Biochemist: The target is the bacterial ribonuclease VapC: MIVVDASAVVEVILDTPAAERIAKLFFDSGESLHAPHLLDVEVAQVLRRLAATGFVEAGRARGALADLADLQVVRYPHDVLLPRVWELRHNVSAYDAVYVALAETLDAKLLTGDRRLAAAIGHLHVETI

The starting minibinder is: SELQRAGYREEFASEEDLEYFLESVKEAKEAELDEAGLWETIQDLFDMAAERAGVDYGSAELAVFEVGFYGLLEQQ

Folding the sequences together gives this model.
């Protein structure tokens, strides 16, 4: 099982130059992909900002959001994760902590592009992309 | 473009930080960095911006940095 965050997912759905490498990390192991429901909101916000700057055309951003819905990701509610999110409050933001808490609950590796998150959570199997 | 620059300015604590980002794009093009070098450059720029912005600068912002970096790189 692999927990994925918005930084990794956006690369794939926008088909960035890094997308091929990241897609191999997502799919080549045959492991299932998992995320909190927050993933959908975070990806939507990133796409909104990229469209507002003009770096991504609005139609492409809308298409990437649709591709997110087609991506085989198992989504999880937050409520059972919140006690652990609160415990992590001194190390990471709540937005990042919910991915960490899910990965701990599932005994899954966390796949992220954010090197700060990997450095801050040394006891968890965190892989950077 | 002026619209891209204006919209992207909000990602940085100062105009100097934005200028550093823009100069890094130019240097990466001149050095003909490969994908691994570009990715490392993008992550270094993100880490710097996140440090200046404080503890609540989220991991999702990295994708904004990368897409902007490649967009500007293509304009060089």
């Amino acid at each position: 099982m692999i927990v994925v965050d918005a930084s990794a997912v956006v690369e794939v759905i926008l088909d960035t130059p890094a997308a091929e490498r990241i897609a191999k990390l997502f799919f080549d192991s045959g492991e299932s992909l998992h995320a909190p429901h927050l993933l959908d909101v975070e990806v939507a916000q990133v796409l909104r900002r990229l469209a507002a700057t003009g770096f991504v055309e609005a139609g492409r951003a809308r298409g990437a959001l649709a591709d997110l819905a087609d991506l085989q990701v198992v989504r999880y509610p937050h409520d059972v994760l919140l006690p652990r999110v609160w415990e992590l409050r001194h190390n990471v933001s709540a937005y990042d902590a919910v991915y960490v808490a899910l990965a701990e609950t599932l005994d899954a590796k966390l796949l992220t592009g954010d090197r700060r998150l990997a450095a801050a959570i040394g006891h968890l199997h965190v892989e950077t992309i | 473009s002026e619209l891209q620059r204006a919209g992207y300015r909000e990602e940085f604590a100062s105009e100097e930080d934005l200028e550093y980002f823009l100069e890094s794009v130019k240097e990466a093009k001149e050095a003909e960095l490969d994908e691994a070098g570009l990715w490392e450059t993008i992550q270094d720029l993100f880490d710097m911006a996140a440090e200046r912005a404080g503890v609540d600068y989220g991991s999702a912002e990295l994708a904004v940095f990368e897409v902007g970096f490649y967009g500007l790189l293509e304009q060089q």

All structures and binding outcomes here come from computation, not experiment.

What does A60K do?

Structural biologist: Binder Ala60, in helix 4, grazes target Ala6, Ser7, Glu42 and Val46. With lysine, predicted affinity hardly changes. It forms a salt bridge with Glu42, perhaps offset by binder Ser59 losing hydrogen bonds to target Asp96 and Asp114.

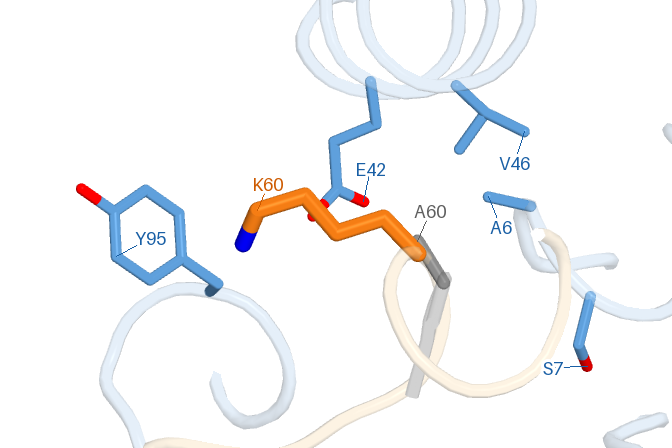
A60K, with the old side chain gray, the new one orange, and target residues including Glu42 blue. Only one of the repeated predictions is pictured each time, with dashes for its possible hydrogen bonds; the text follows the consensus of the predictions, so the two can differ.

Biochemist: And E35R, in helix 3?

Structural biologist: Binder Glu35 only brushes target Pro17 and Ala18. Predicted affinity decreases sharply. The candidate cannot be placed reliably, so contacts offer no explanation.

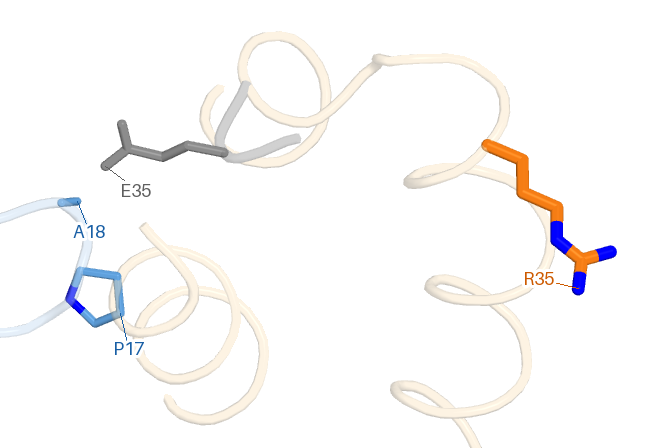
E35R laid onto the earlier pose, beside target Pro17 and Ala18.

Biochemist: What about D47L, further along that helix?

Structural biologist: Binder Asp47 pairs with target Arg115, though it lies near the like-charged Asp114. Leucine is expected to reduce affinity. Its pose is uncertain, but losing the salt bridge is a plausible cause.

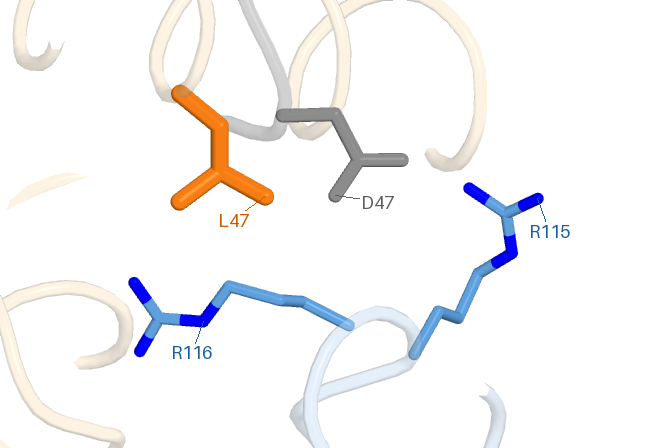
D47L with target Arg115 and Arg116.

Biochemist: How does E66M fare?

Structural biologist: Binder Glu66, in helix 4, rests against target Thr16 and the similarly negative Glu11. Predicted affinity stays level. Methionine touches target Glu11 without repulsion, but losses elsewhere, including binder Val64's contact with target Leu50, may cancel any benefit.

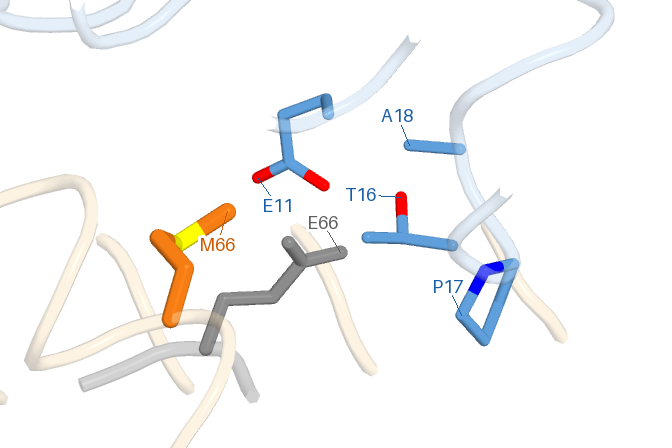
E66M with target Glu11 and Thr16.

Biochemist: What about a larger ring, F46W?

Structural biologist: Binder Phe46, in helix 3, lies against target Asp114 and Arg116. The mutation is expected to leave affinity similar. Tryptophan hydrogen-bonds to Asp114 and still meets Arg116, so either ring seems to serve.

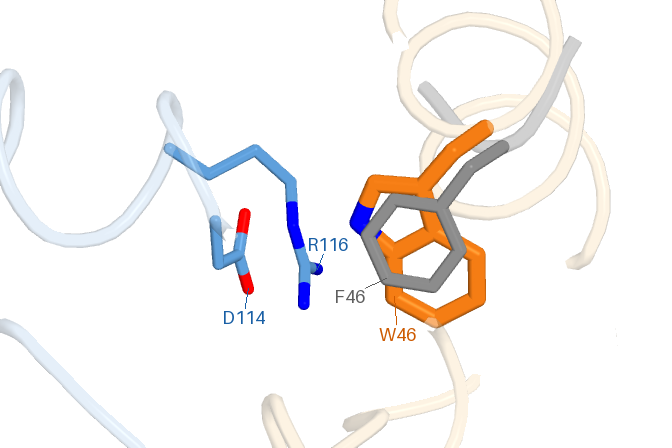
F46W with target Asp114 and Arg116.

Biochemist: And E11F, in helix 1?

Structural biologist: The binder's own Glu11 forms a salt bridge with target Arg49. Predicted affinity increases greatly, and this candidate replaces the start as the incumbent. Phenylalanine lies against Arg49, while binder Leu3 gains contact with target Thr53. An aromatic face may suit arginine's flat, charged group better than a carboxylate, which is costly to strip of water.

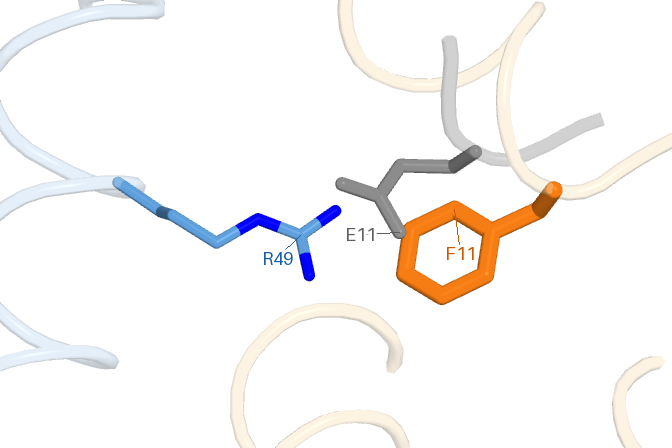
E11F with target Arg49.

Biochemist: With Phe11 kept, what does L3V do?

Structural biologist: Binder Leu3, in helix 1, now leans on target Thr53. Predicted affinity is essentially unchanged. Valine keeps that contact, so the shorter side chain apparently suffices.

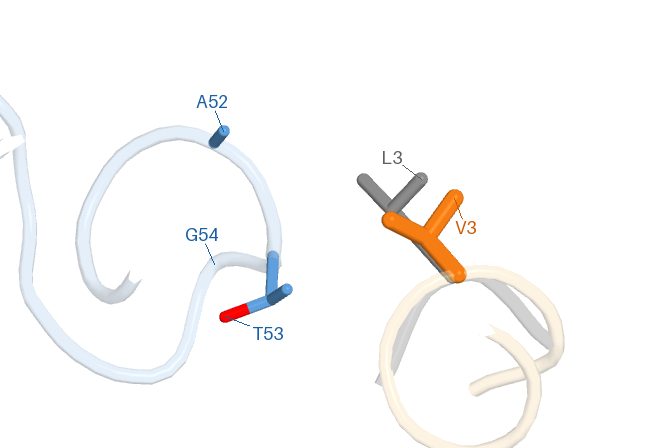
L3V with target Ala52, Thr53 and Gly54.

Biochemist: And next door, Q4R?

Structural biologist: Binder Gln4 hydrogen-bonds to the backbone of target Gly54 and rests on Phe55. Arginine is expected to reduce affinity. Both contacts persist, so they leave the decrease unexplained.

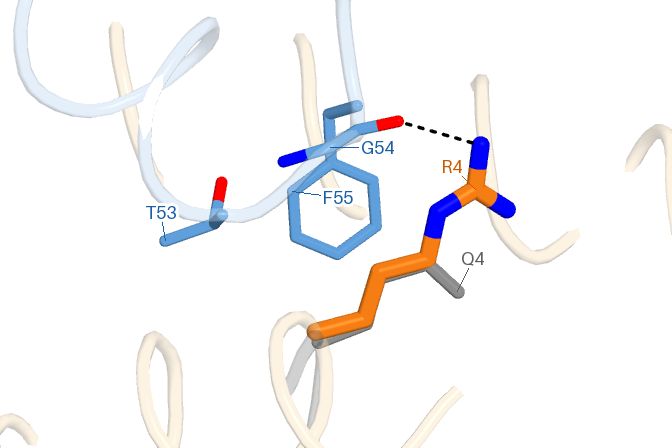
Q4R with target Thr53, Gly54 and Phe55.

Biochemist: What happens with Y70R?

Structural biologist: Binder Tyr70, in helix 4, covers target loop residues Thr16 and Pro17. Predicted affinity decreases steeply. Arginine finds no lasting partner, and binder Val67 loses target Leu14. The ring probably supplies a packing surface that a flexible, charged chain cannot.

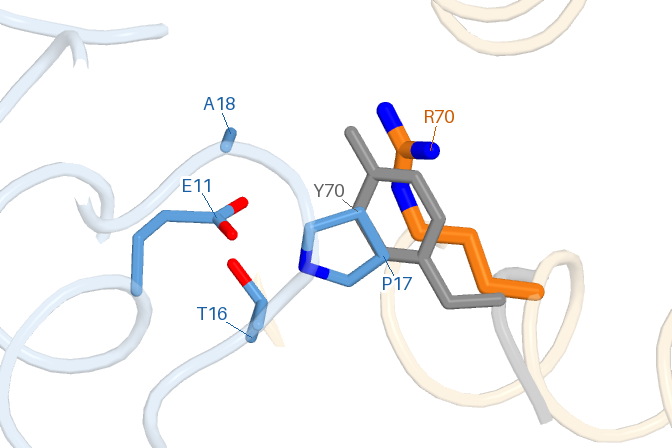
Y70R with target Thr16, Pro17 and their neighbours.

Biochemist: How about A50Q, in helix 3?

Structural biologist: Binder Ala50 just reaches target Arg116. With glutamine, predicted affinity decreases. It gains a hydrogen bond to Arg116, but binder Asp47 stops packing there and binder Gln43 loses a hydrogen bond to target Arg115's backbone. The added bulk may disturb its neighbours.

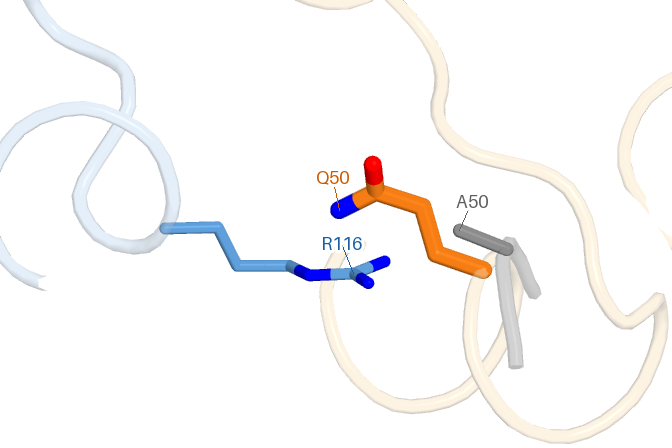
A50Q with target Arg116.

Biochemist: And Y57W?

Structural biologist: Binder Tyr57, in a loop, hydrogen-bonds through its backbone to target Arg116. This mutation is expected to reduce affinity. Tryptophan loses that bond and only skims target Asp96, Asp114 and Arg116, possibly because the larger ring shifts the loop.

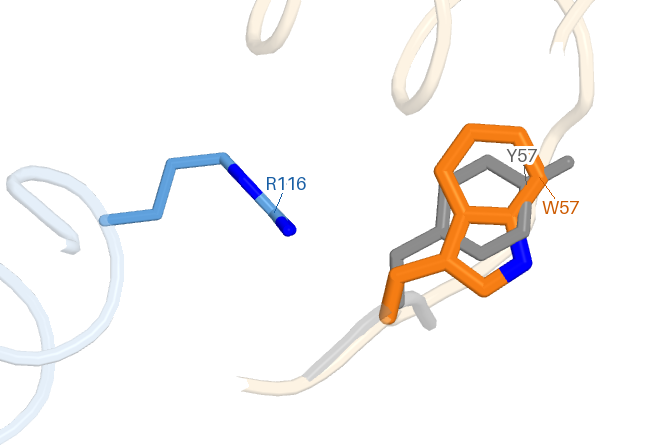
Y57W with target Arg116.

Biochemist: What does reversing a charge with E66K do?

Structural biologist: Binder Glu66 still sits near the negative target Glu11. Predicted affinity holds steady, so the incumbent stays. Lysine makes a salt bridge with that glutamate, yet the similar results for negative, neutral and positive residues suggest charge matters little here.

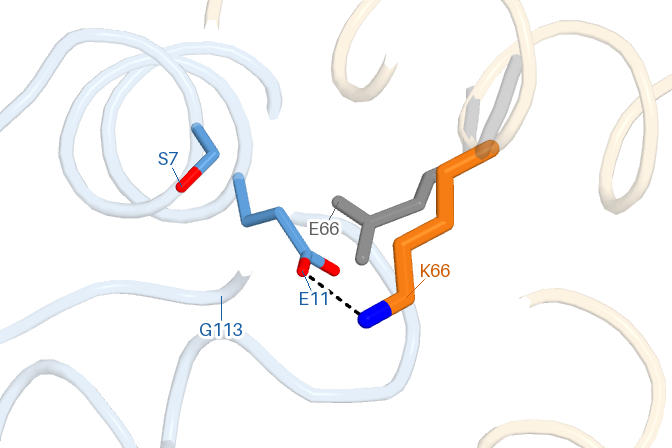
E66K with target Ser7, Glu11 and Gly113.

Biochemist: And W39R, in helix 3?

Structural biologist: In the incumbent, Trp39 contacts target Arg115 and Thr128. Arginine is expected to enhance affinity greatly, making this candidate the incumbent. It forms a salt bridge with target Glu11, touches Ile129 and hydrogen-bonds to that residue's backbone. These partners probably suit a long, positive hydrogen-bond donor well enough to outweigh repulsion from target Arg21.

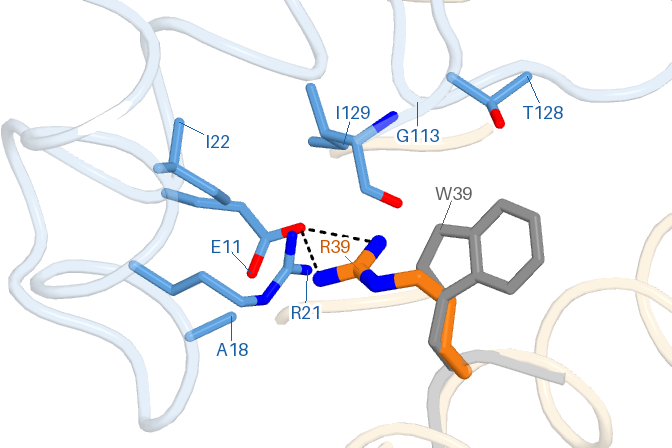
W39R with target Glu11, Arg21, Thr128 and Ile129.

Biochemist: With Phe11 and Arg39 in the binder, what about Q43N?

Structural biologist: Binder Gln43, a helical turn along, hydrogen-bonds to the backbone of target Gly113 and Arg115. Predicted affinity barely moves. The shorter asparagine loses those bonds but still touches Arg115, suggesting they add little net benefit.

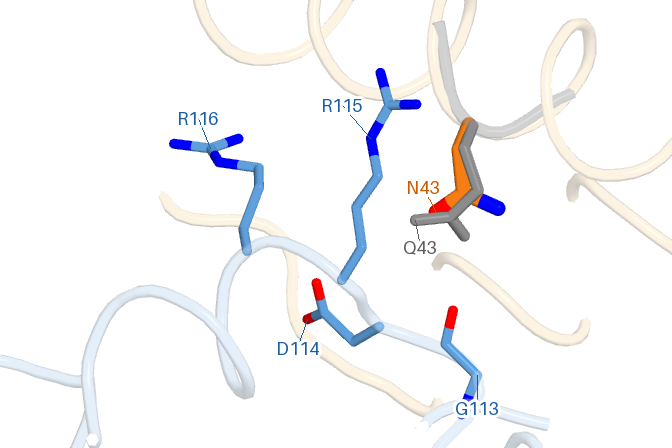
Q43N with target Gly113 through Arg116.

Biochemist: How does G68M fare?

Structural biologist: Binder Gly68, in helix 4, makes only glancing contact with target Leu50 and Phe55. Predicted affinity increases, and the mutation joins the incumbent. Methionine nestles against target Leu50, Thr53 and Phe55, probably filling a largely nonpolar space that glycine leaves open.

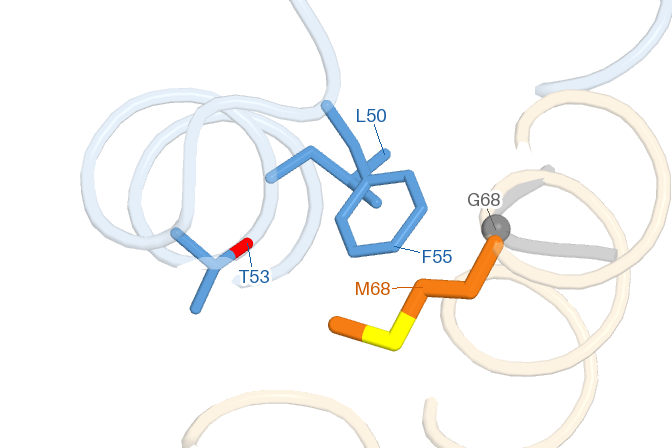
G68M with target Leu50, Thr53 and Phe55.

Biochemist: And Q4D?

Structural biologist: Binder Gln4 now hydrogen-bonds to the backbone of target Thr53 and Gly54 while resting on Phe55. Aspartate is expected to reduce affinity severely. It holds no stable contact, and binder Leu3, Tyr8 and Phe11 lose their packing too. A short, negative side chain seems unable to hold helix 1 against this part of the target.

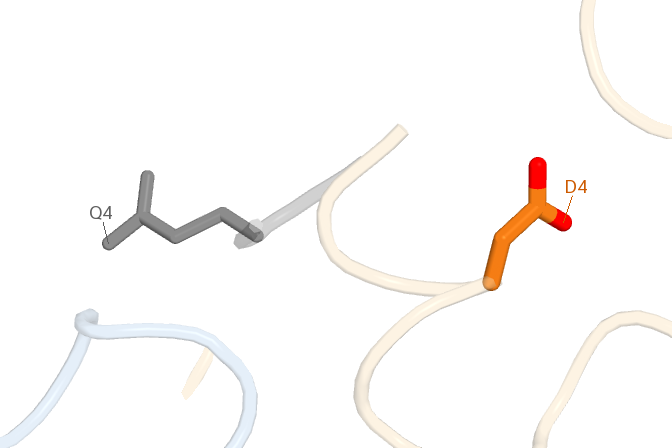
Q4D, with the old binder laid onto the new pose and no target residue close enough to draw.

Biochemist: Which candidate comes out best overall?

Structural biologist: The one carrying E11F+W39R+G68M, with a confidently modelled interface and predicted affinity far above the start: SELQRAGYREFFASEEDLEYFLESVKEAKEAELDEAGLRETIQDLFDMAAERAGVDYGSAELAVFEVMFYGLLEQQ

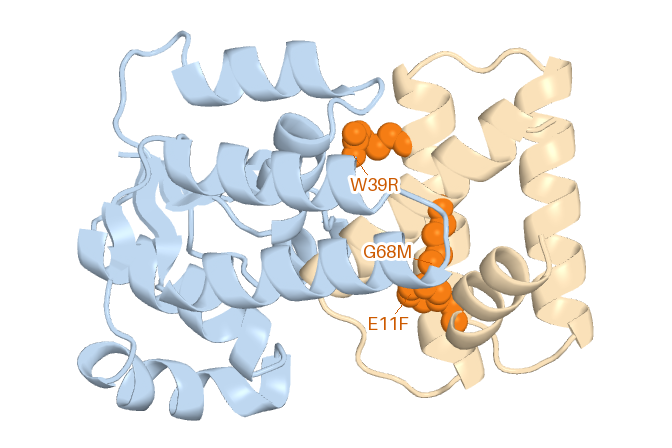
The whole final complex, target pale blue and binder pale orange, with the E11F+W39R+G68M side chains as orange spheres.

Biochemist: So what does this target want from a binder?

Structural biologist: The predictions favor an aromatic ring at binder position 11 against target Arg49, a long positive side chain at 39 reaching target Glu11 and the Ile129 backbone, and a hydrophobic one at 68 beside target Leu50 and Phe55. They also favor keeping binder Gln4 by target Gly54 and Phe55, Asp47 paired with target Arg115, and Tyr70 over target Thr16 and Pro17.

Binder positions 3, 43, 46, 60 and 66 tolerate the replacements tried, and a new salt bridge or hydrogen bond does not guarantee higher predicted affinity. The models disfavor arginine at 4, 35 or 70, aspartate at 4, leucine at 47, glutamine at 50 and tryptophan at 57.